# Reading a nanobody interface on a bacteriocin immunity protein

The nanobody covers a mostly helical surface of a bacteriocin immunity protein from Lactobacillaceae, where exposed hydrophobic side chains lie among an aspartate and several arginines.

Target sequence: MSTQSQITQTQVLDAISRAALMLERQDAAQSGLQLLLNEFRRSLLQTSGQAATTVLYHGKIKSYLLQHPSNYPDSVAALSSLLDHFVAAQ

Starting nanobody: QVQLQESGGGLVQPGGSLRLSCAASGFTFSDYTMSWVRQAPGEGREWVSDINGRSGIKYYADSVKGRFTIARDNVKNTLYLLMDSLKSDDTAVYYCARYNPNTIVFGEDAYWGQGTQVTVSS

Residues are numbered sequentially along each chain, without an antibody numbering scheme. All structures and outcomes come from comparing predicted complexes, and none is measured.

Each trial alters the baseline, the best design so far, and its changes carry forward only if it scores higher.

## CDR3 and the neighboring loops

What happens when CDR3 takes P101A+F106Y? The variant scores below the baseline. Binder P101 hydrogen-bonds through its backbone to target R41, while F106 rests against target S17, A20 and R41. Alanine may loosen the loop and tyrosine adds a polar hydroxyl, but the variant's placement is too uncertain to test either idea.

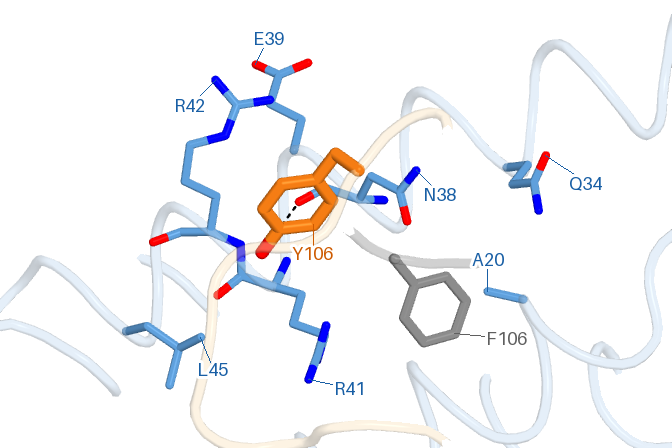
F106Y near target A20, N38 and R41, with the old side chain gray, the new one orange and target residues blue. Only one of the repeated predictions is pictured each time, with dashes for its possible hydrogen bonds; the description keeps to bonds found in a majority of the models.

How does D50Q+T103D fare? By the model, it is far less likely to bind. Glutamine removes the charge behind CDR2's salt bridge to target R18, and aspartate adds a charge where the binder's backbone meets target R41. The lost bridge is a plausible cause, though no reliable complex emerges.

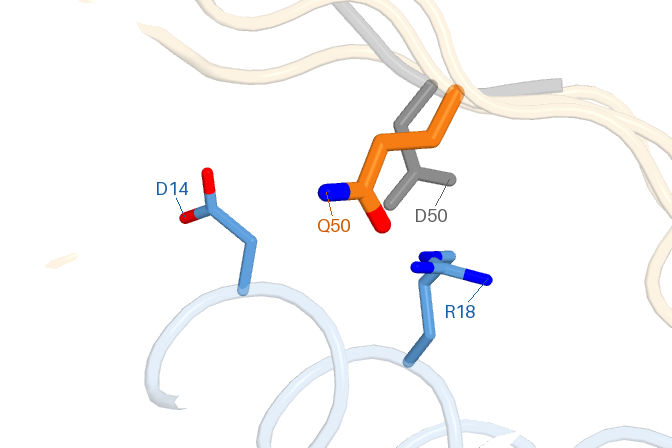
D50Q beside target D14 and R18.

What of P101Q+F106W+A110M? It scores far below the baseline. All three enlarge CDR3 side chains, including A110, which only grazes target L21. Crowding is possible, but the new contacts cannot be established.

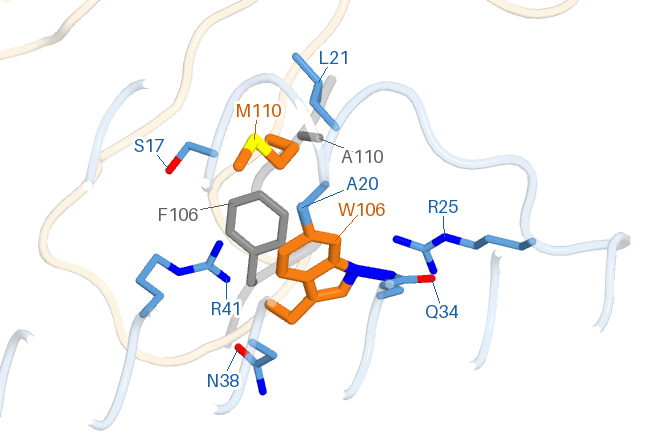
F106W and A110M among target A20, L21, R25 and R41.

Where does D50E+I104L land? It falls far below the baseline, with no dependable pose. Glutamate keeps the charge facing target R18 but lengthens its reach, and leucine reshapes the side chain lying on target R42. Geometry may therefore matter even when chemistry is conserved.

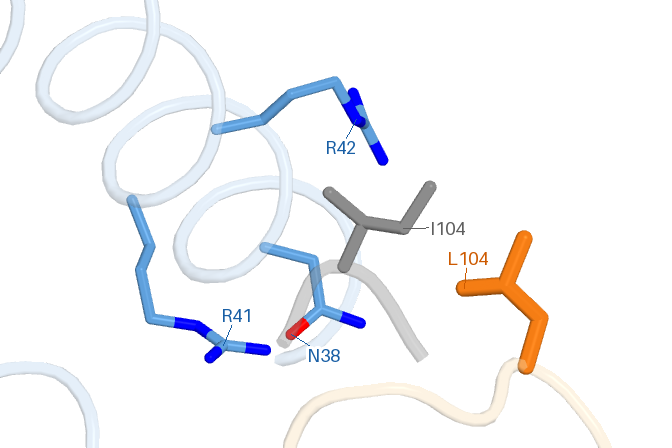
I104L, overlaid on the baseline pose, near target N38, R41 and R42.

What does T33V+F106Y do? Binding becomes much less likely, by the model. Valine removes a CDR1 hydroxyl close to target D14, while tyrosine adds one to a packed ring. Without a trustworthy structure, the cause stays open.

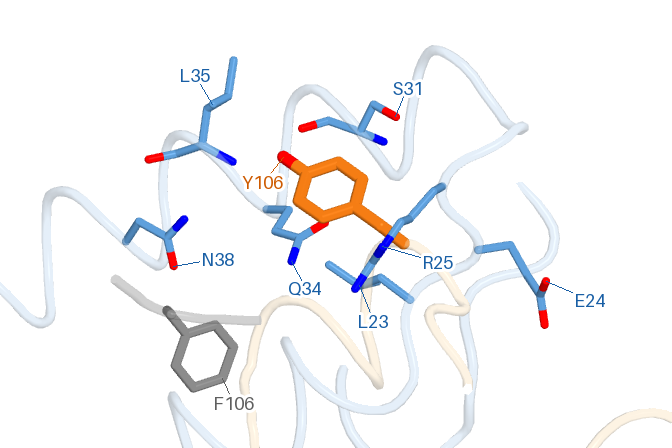
F106Y, overlaid on the baseline pose, near target R25, Q34 and N38.

## The middle of CDR3

Does T103S+V105N shift the outcome? It scores about level with the baseline. Serine keeps the hydrogen bond to target R41, understandably since the backbone makes it. Binder V105 only brushes that arginine, and asparagine finds no steady partner.

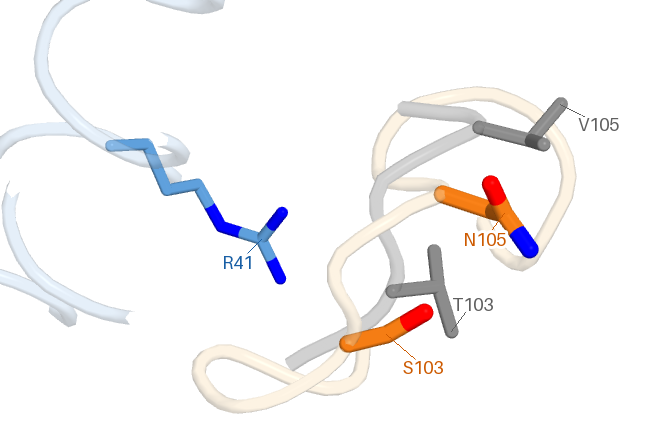
T103S and V105N beside target R41.

And N100W+V105N? This pair scores above the baseline and replaces it. Binder N100 hardly reaches target R41, whereas tryptophan packs against target A20, and N105 just skims target N38. The added hydrophobic contact is a reasonable explanation, although tryptophan is not tested alone.

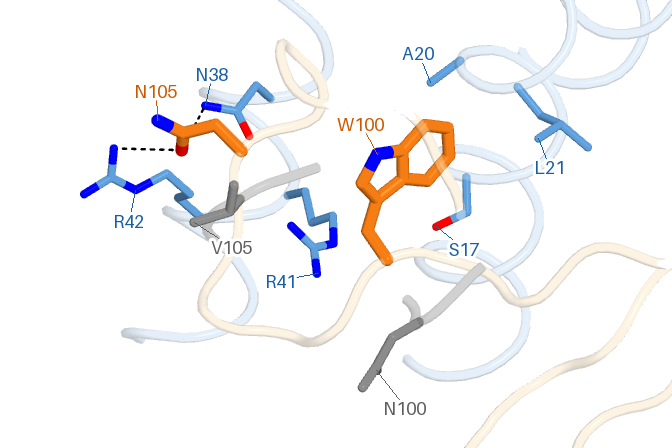
N100W and V105N among target A20, L21, N38 and R41.

What follows from N102M+F106Y? By the model, binding is about as likely as before. Binder position 102 trades a glancing contact with target R41 for one with L45. F106, now nestled among target I16, A20, Q34, L37, N38 and R41, gives way to a tyrosine on target R42. New packing of binder W100 on target L37 and binder I104 on target L45 may compensate.

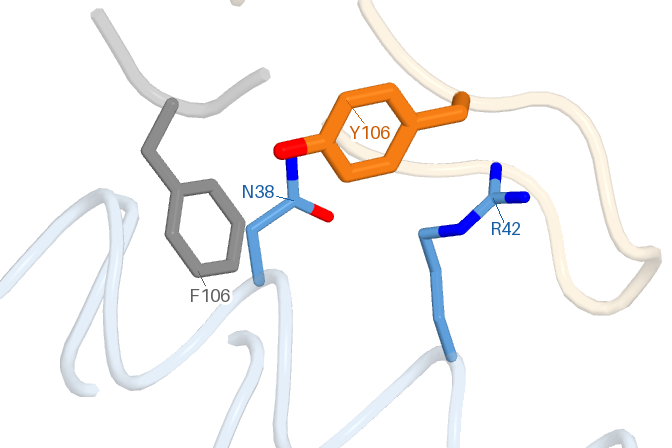
F106Y near target N38 and R42, with the old binder overlaid on the new pose.

## Around target D14, L21 and R25

How does Y99F+N105L+G107L compare? It scores far below the baseline and cannot be placed reliably. Binder Y99, lying on target S17 and L21, loses its hydroxyl, and the lightly engaged N105 turns hydrophobic. G107 bonds through its backbone to target R25, an arrangement that may need glycine's small size or flexibility.

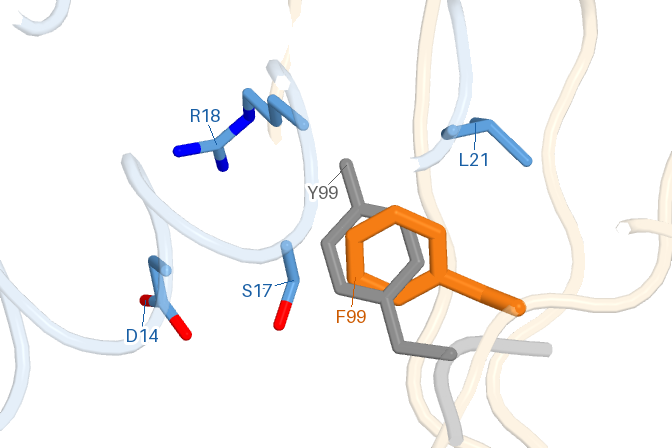
Y99F among target D14, S17, R18 and L21.

What is the effect of G107H+E108R? The design is far less likely to bind, by the model. Histidine replaces the same glycine, and an acid at the edge of target R25 becomes positive. Strain and repulsion are both plausible, though the pose is unresolved.

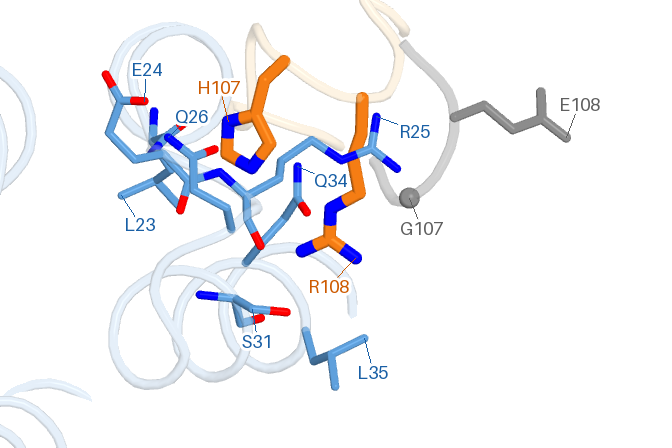
G107H and E108R, overlaid on the baseline pose, near target E24, R25 and Q34.

Which way does T33V+W100D go? It ends up far below the baseline, with no convincing complex. In the baseline, binder T33 hydrogen-bonds to target D14, which valine's side chain cannot do. Aspartate also removes the ring covering target A20, so either loss could contribute.

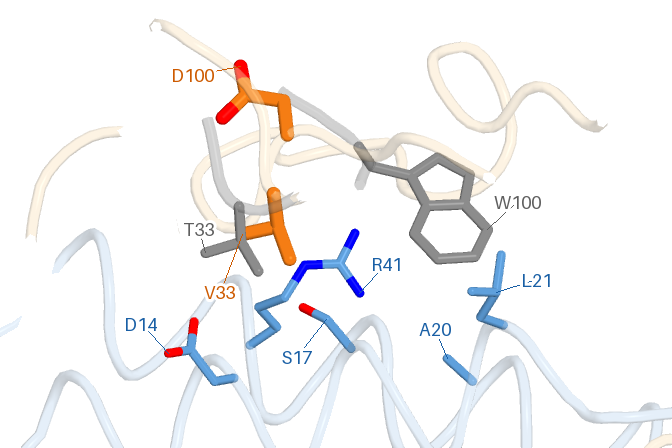
W100D and T33V among target D14, S17 and A20.

What about Y99R+D109I? The model makes it much less likely to bind and leaves its position uncertain. Arginine puts a charge where an aromatic ring meets target L21, and isoleucine cannot keep binder D109's salt bridge to target R25. Both look like chemical mismatches.

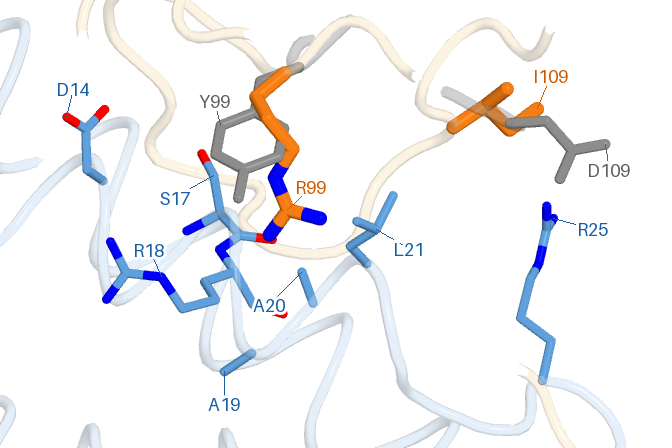
Y99R and D109I, overlaid on the baseline pose, near target R18, L21 and R25.

## CDR3 across the helical face

How does W100D+N102Y+E108D turn out? It scores above the baseline, and all three changes carry forward. Binder D100 gives up the packing on target A20, but Y102 reaches target L13, D108 turns a faint contact with target R25 into a salt bridge, and I104 settles on target R42. These gains may outweigh the lost ring. W100D is evidently tolerable here, which casts suspicion on its earlier partner, T33V.

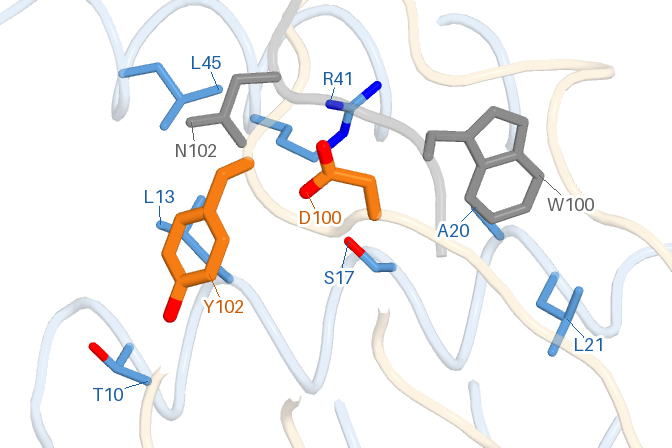
W100D and N102Y among target L13, A20 and R41.

What comes of Y102N+T103A+F106Y? It scores far below the baseline. Binder position 102 moves from target L13 to L45, A103 keeps the backbone bond to target R41, and the ring at 106 adds target S17 and A20 to its contact with R41. These contacts do not explain so large a drop.

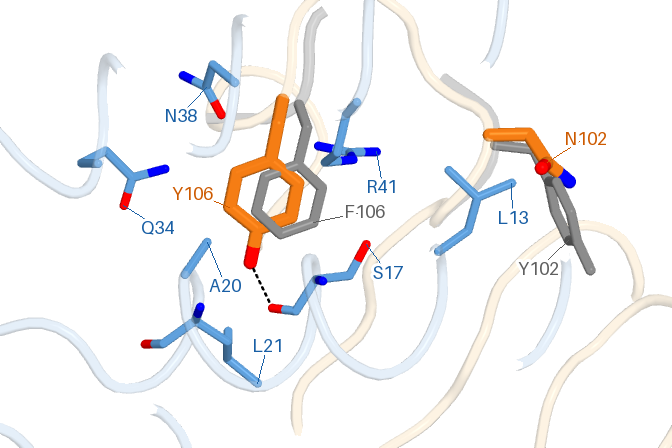
F106Y and Y102N among target L13, S17, A20 and R41.

Where does Y102N+A110V stand? It is more likely to bind, by the model, and becomes the baseline. Asparagine lets go of target L13, while valine packs against target L21, which alanine scarcely reaches. Elsewhere, binder R45 bonds to the backbone of L21, T103 leans on target R41, and N105 bonds to target R42. Fuller hydrophobic coverage may help, but neither change is isolated.

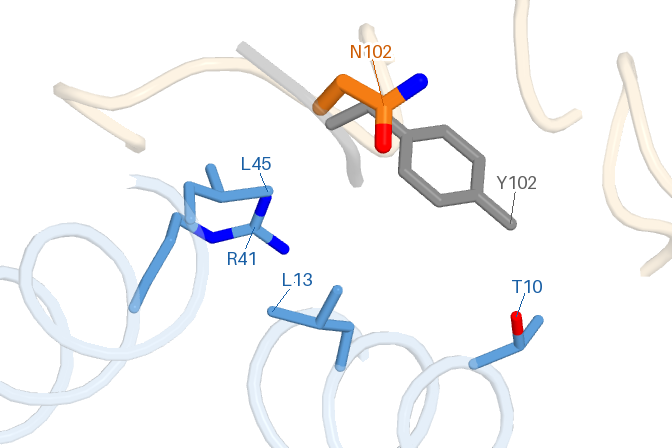
Y102N near target T10, L13, R41 and L45.

What happens with I104L+F106P+D108E? The variant lands far below the baseline. Leucine keeps its hold on target R42 and adds L45, while either acid at 108 only grazes target R25. Proline retains much of F106's packing but loses target L21 and the backbone bond to target N38, perhaps because it lacks an aromatic ring and an amide hydrogen. Binder N52 and T103 also lose packing on target D14 and R41, respectively.

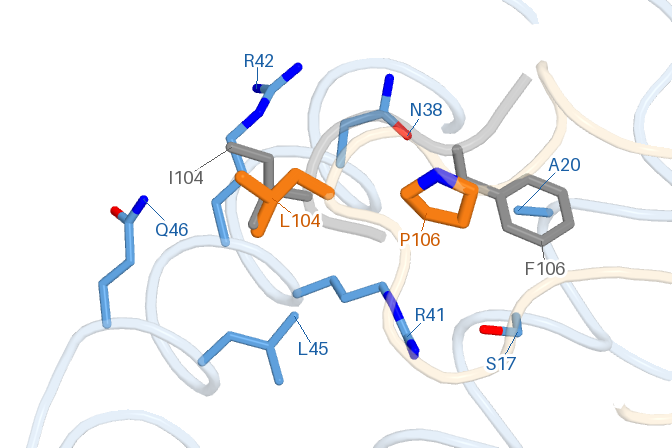
F106P and I104L among target A20, N38, R42 and L45.

And how does I104E+F106V do? By the model, it is far less likely to bind. Glutamate gains a hydrogen bond to target Q46 but loses the backbone bond to R42. Valine loses target L21 and the backbone bonds to Q34 and N38. Binder T103's packing and N105's hydrogen bond disappear too, suggesting that the loop sits less snugly.

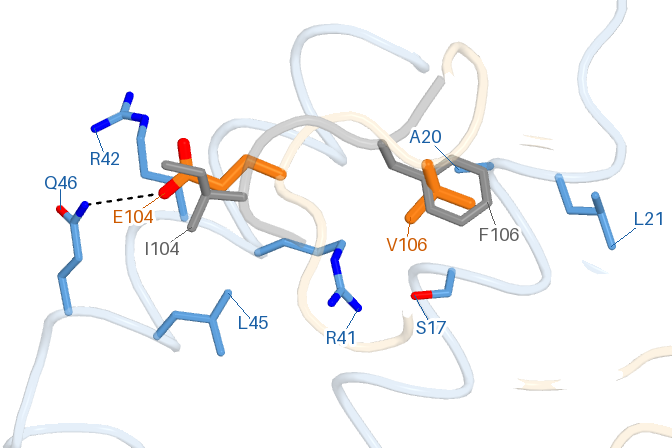
F106V and I104E among target L21, R41, R42 and Q46.

## The whole interface

The best design carries N100D+V105N+E108D+A110V. It scores far above the start, and its interface is confidently predicted.

Final nanobody: QVQLQESGGGLVQPGGSLRLSCAASGFTFSDYTMSWVRQAPGEGREWVSDINGRSGIKYYADSVKGRFTIARDNVKNTLYLLMDSLKSDDTAVYYCARYDPNTINFGDDVYWGQGTQVTVSS

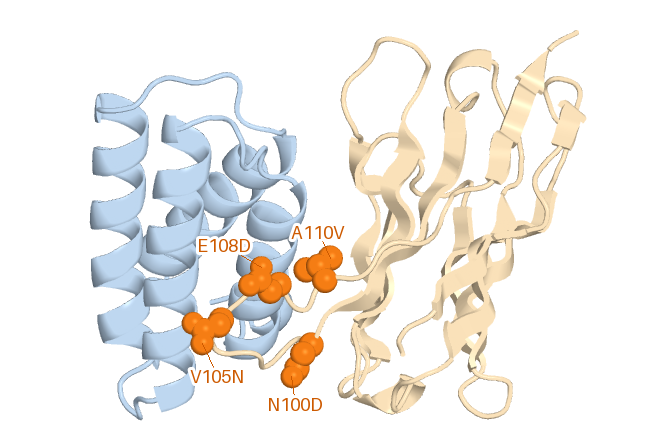
The final complex, with the target pale blue, the binder pale orange and side chains that differ from the start as orange spheres.

The predictions favor hydrophobic cover for target L21 and M22, supplied by binder V37, W47, Y99, V110 and W112. Beside that patch they favor polar partners: binder D50 for target R18, and the hydrogen-bonding N52 and Y59 for target D14. In CDR3, the backbone at 101, 103 and 104 holds target R41 and R42, supported by isoleucine at 104 and asparagine at 105. Phenylalanine at 106 spans target S17, A20, L21 and R41, and no variant replacing it scores higher.

Because the changes come in groups, the cautions are inferences. The predictions favor keeping T33, D50, Y99, P101 and F106, and avoiding bulk at 107 or the loss of acidic side chains near target R25. Positions 100 and 102 appear more forgiving, accepting aromatic or small polar side chains depending on the rest of the loop.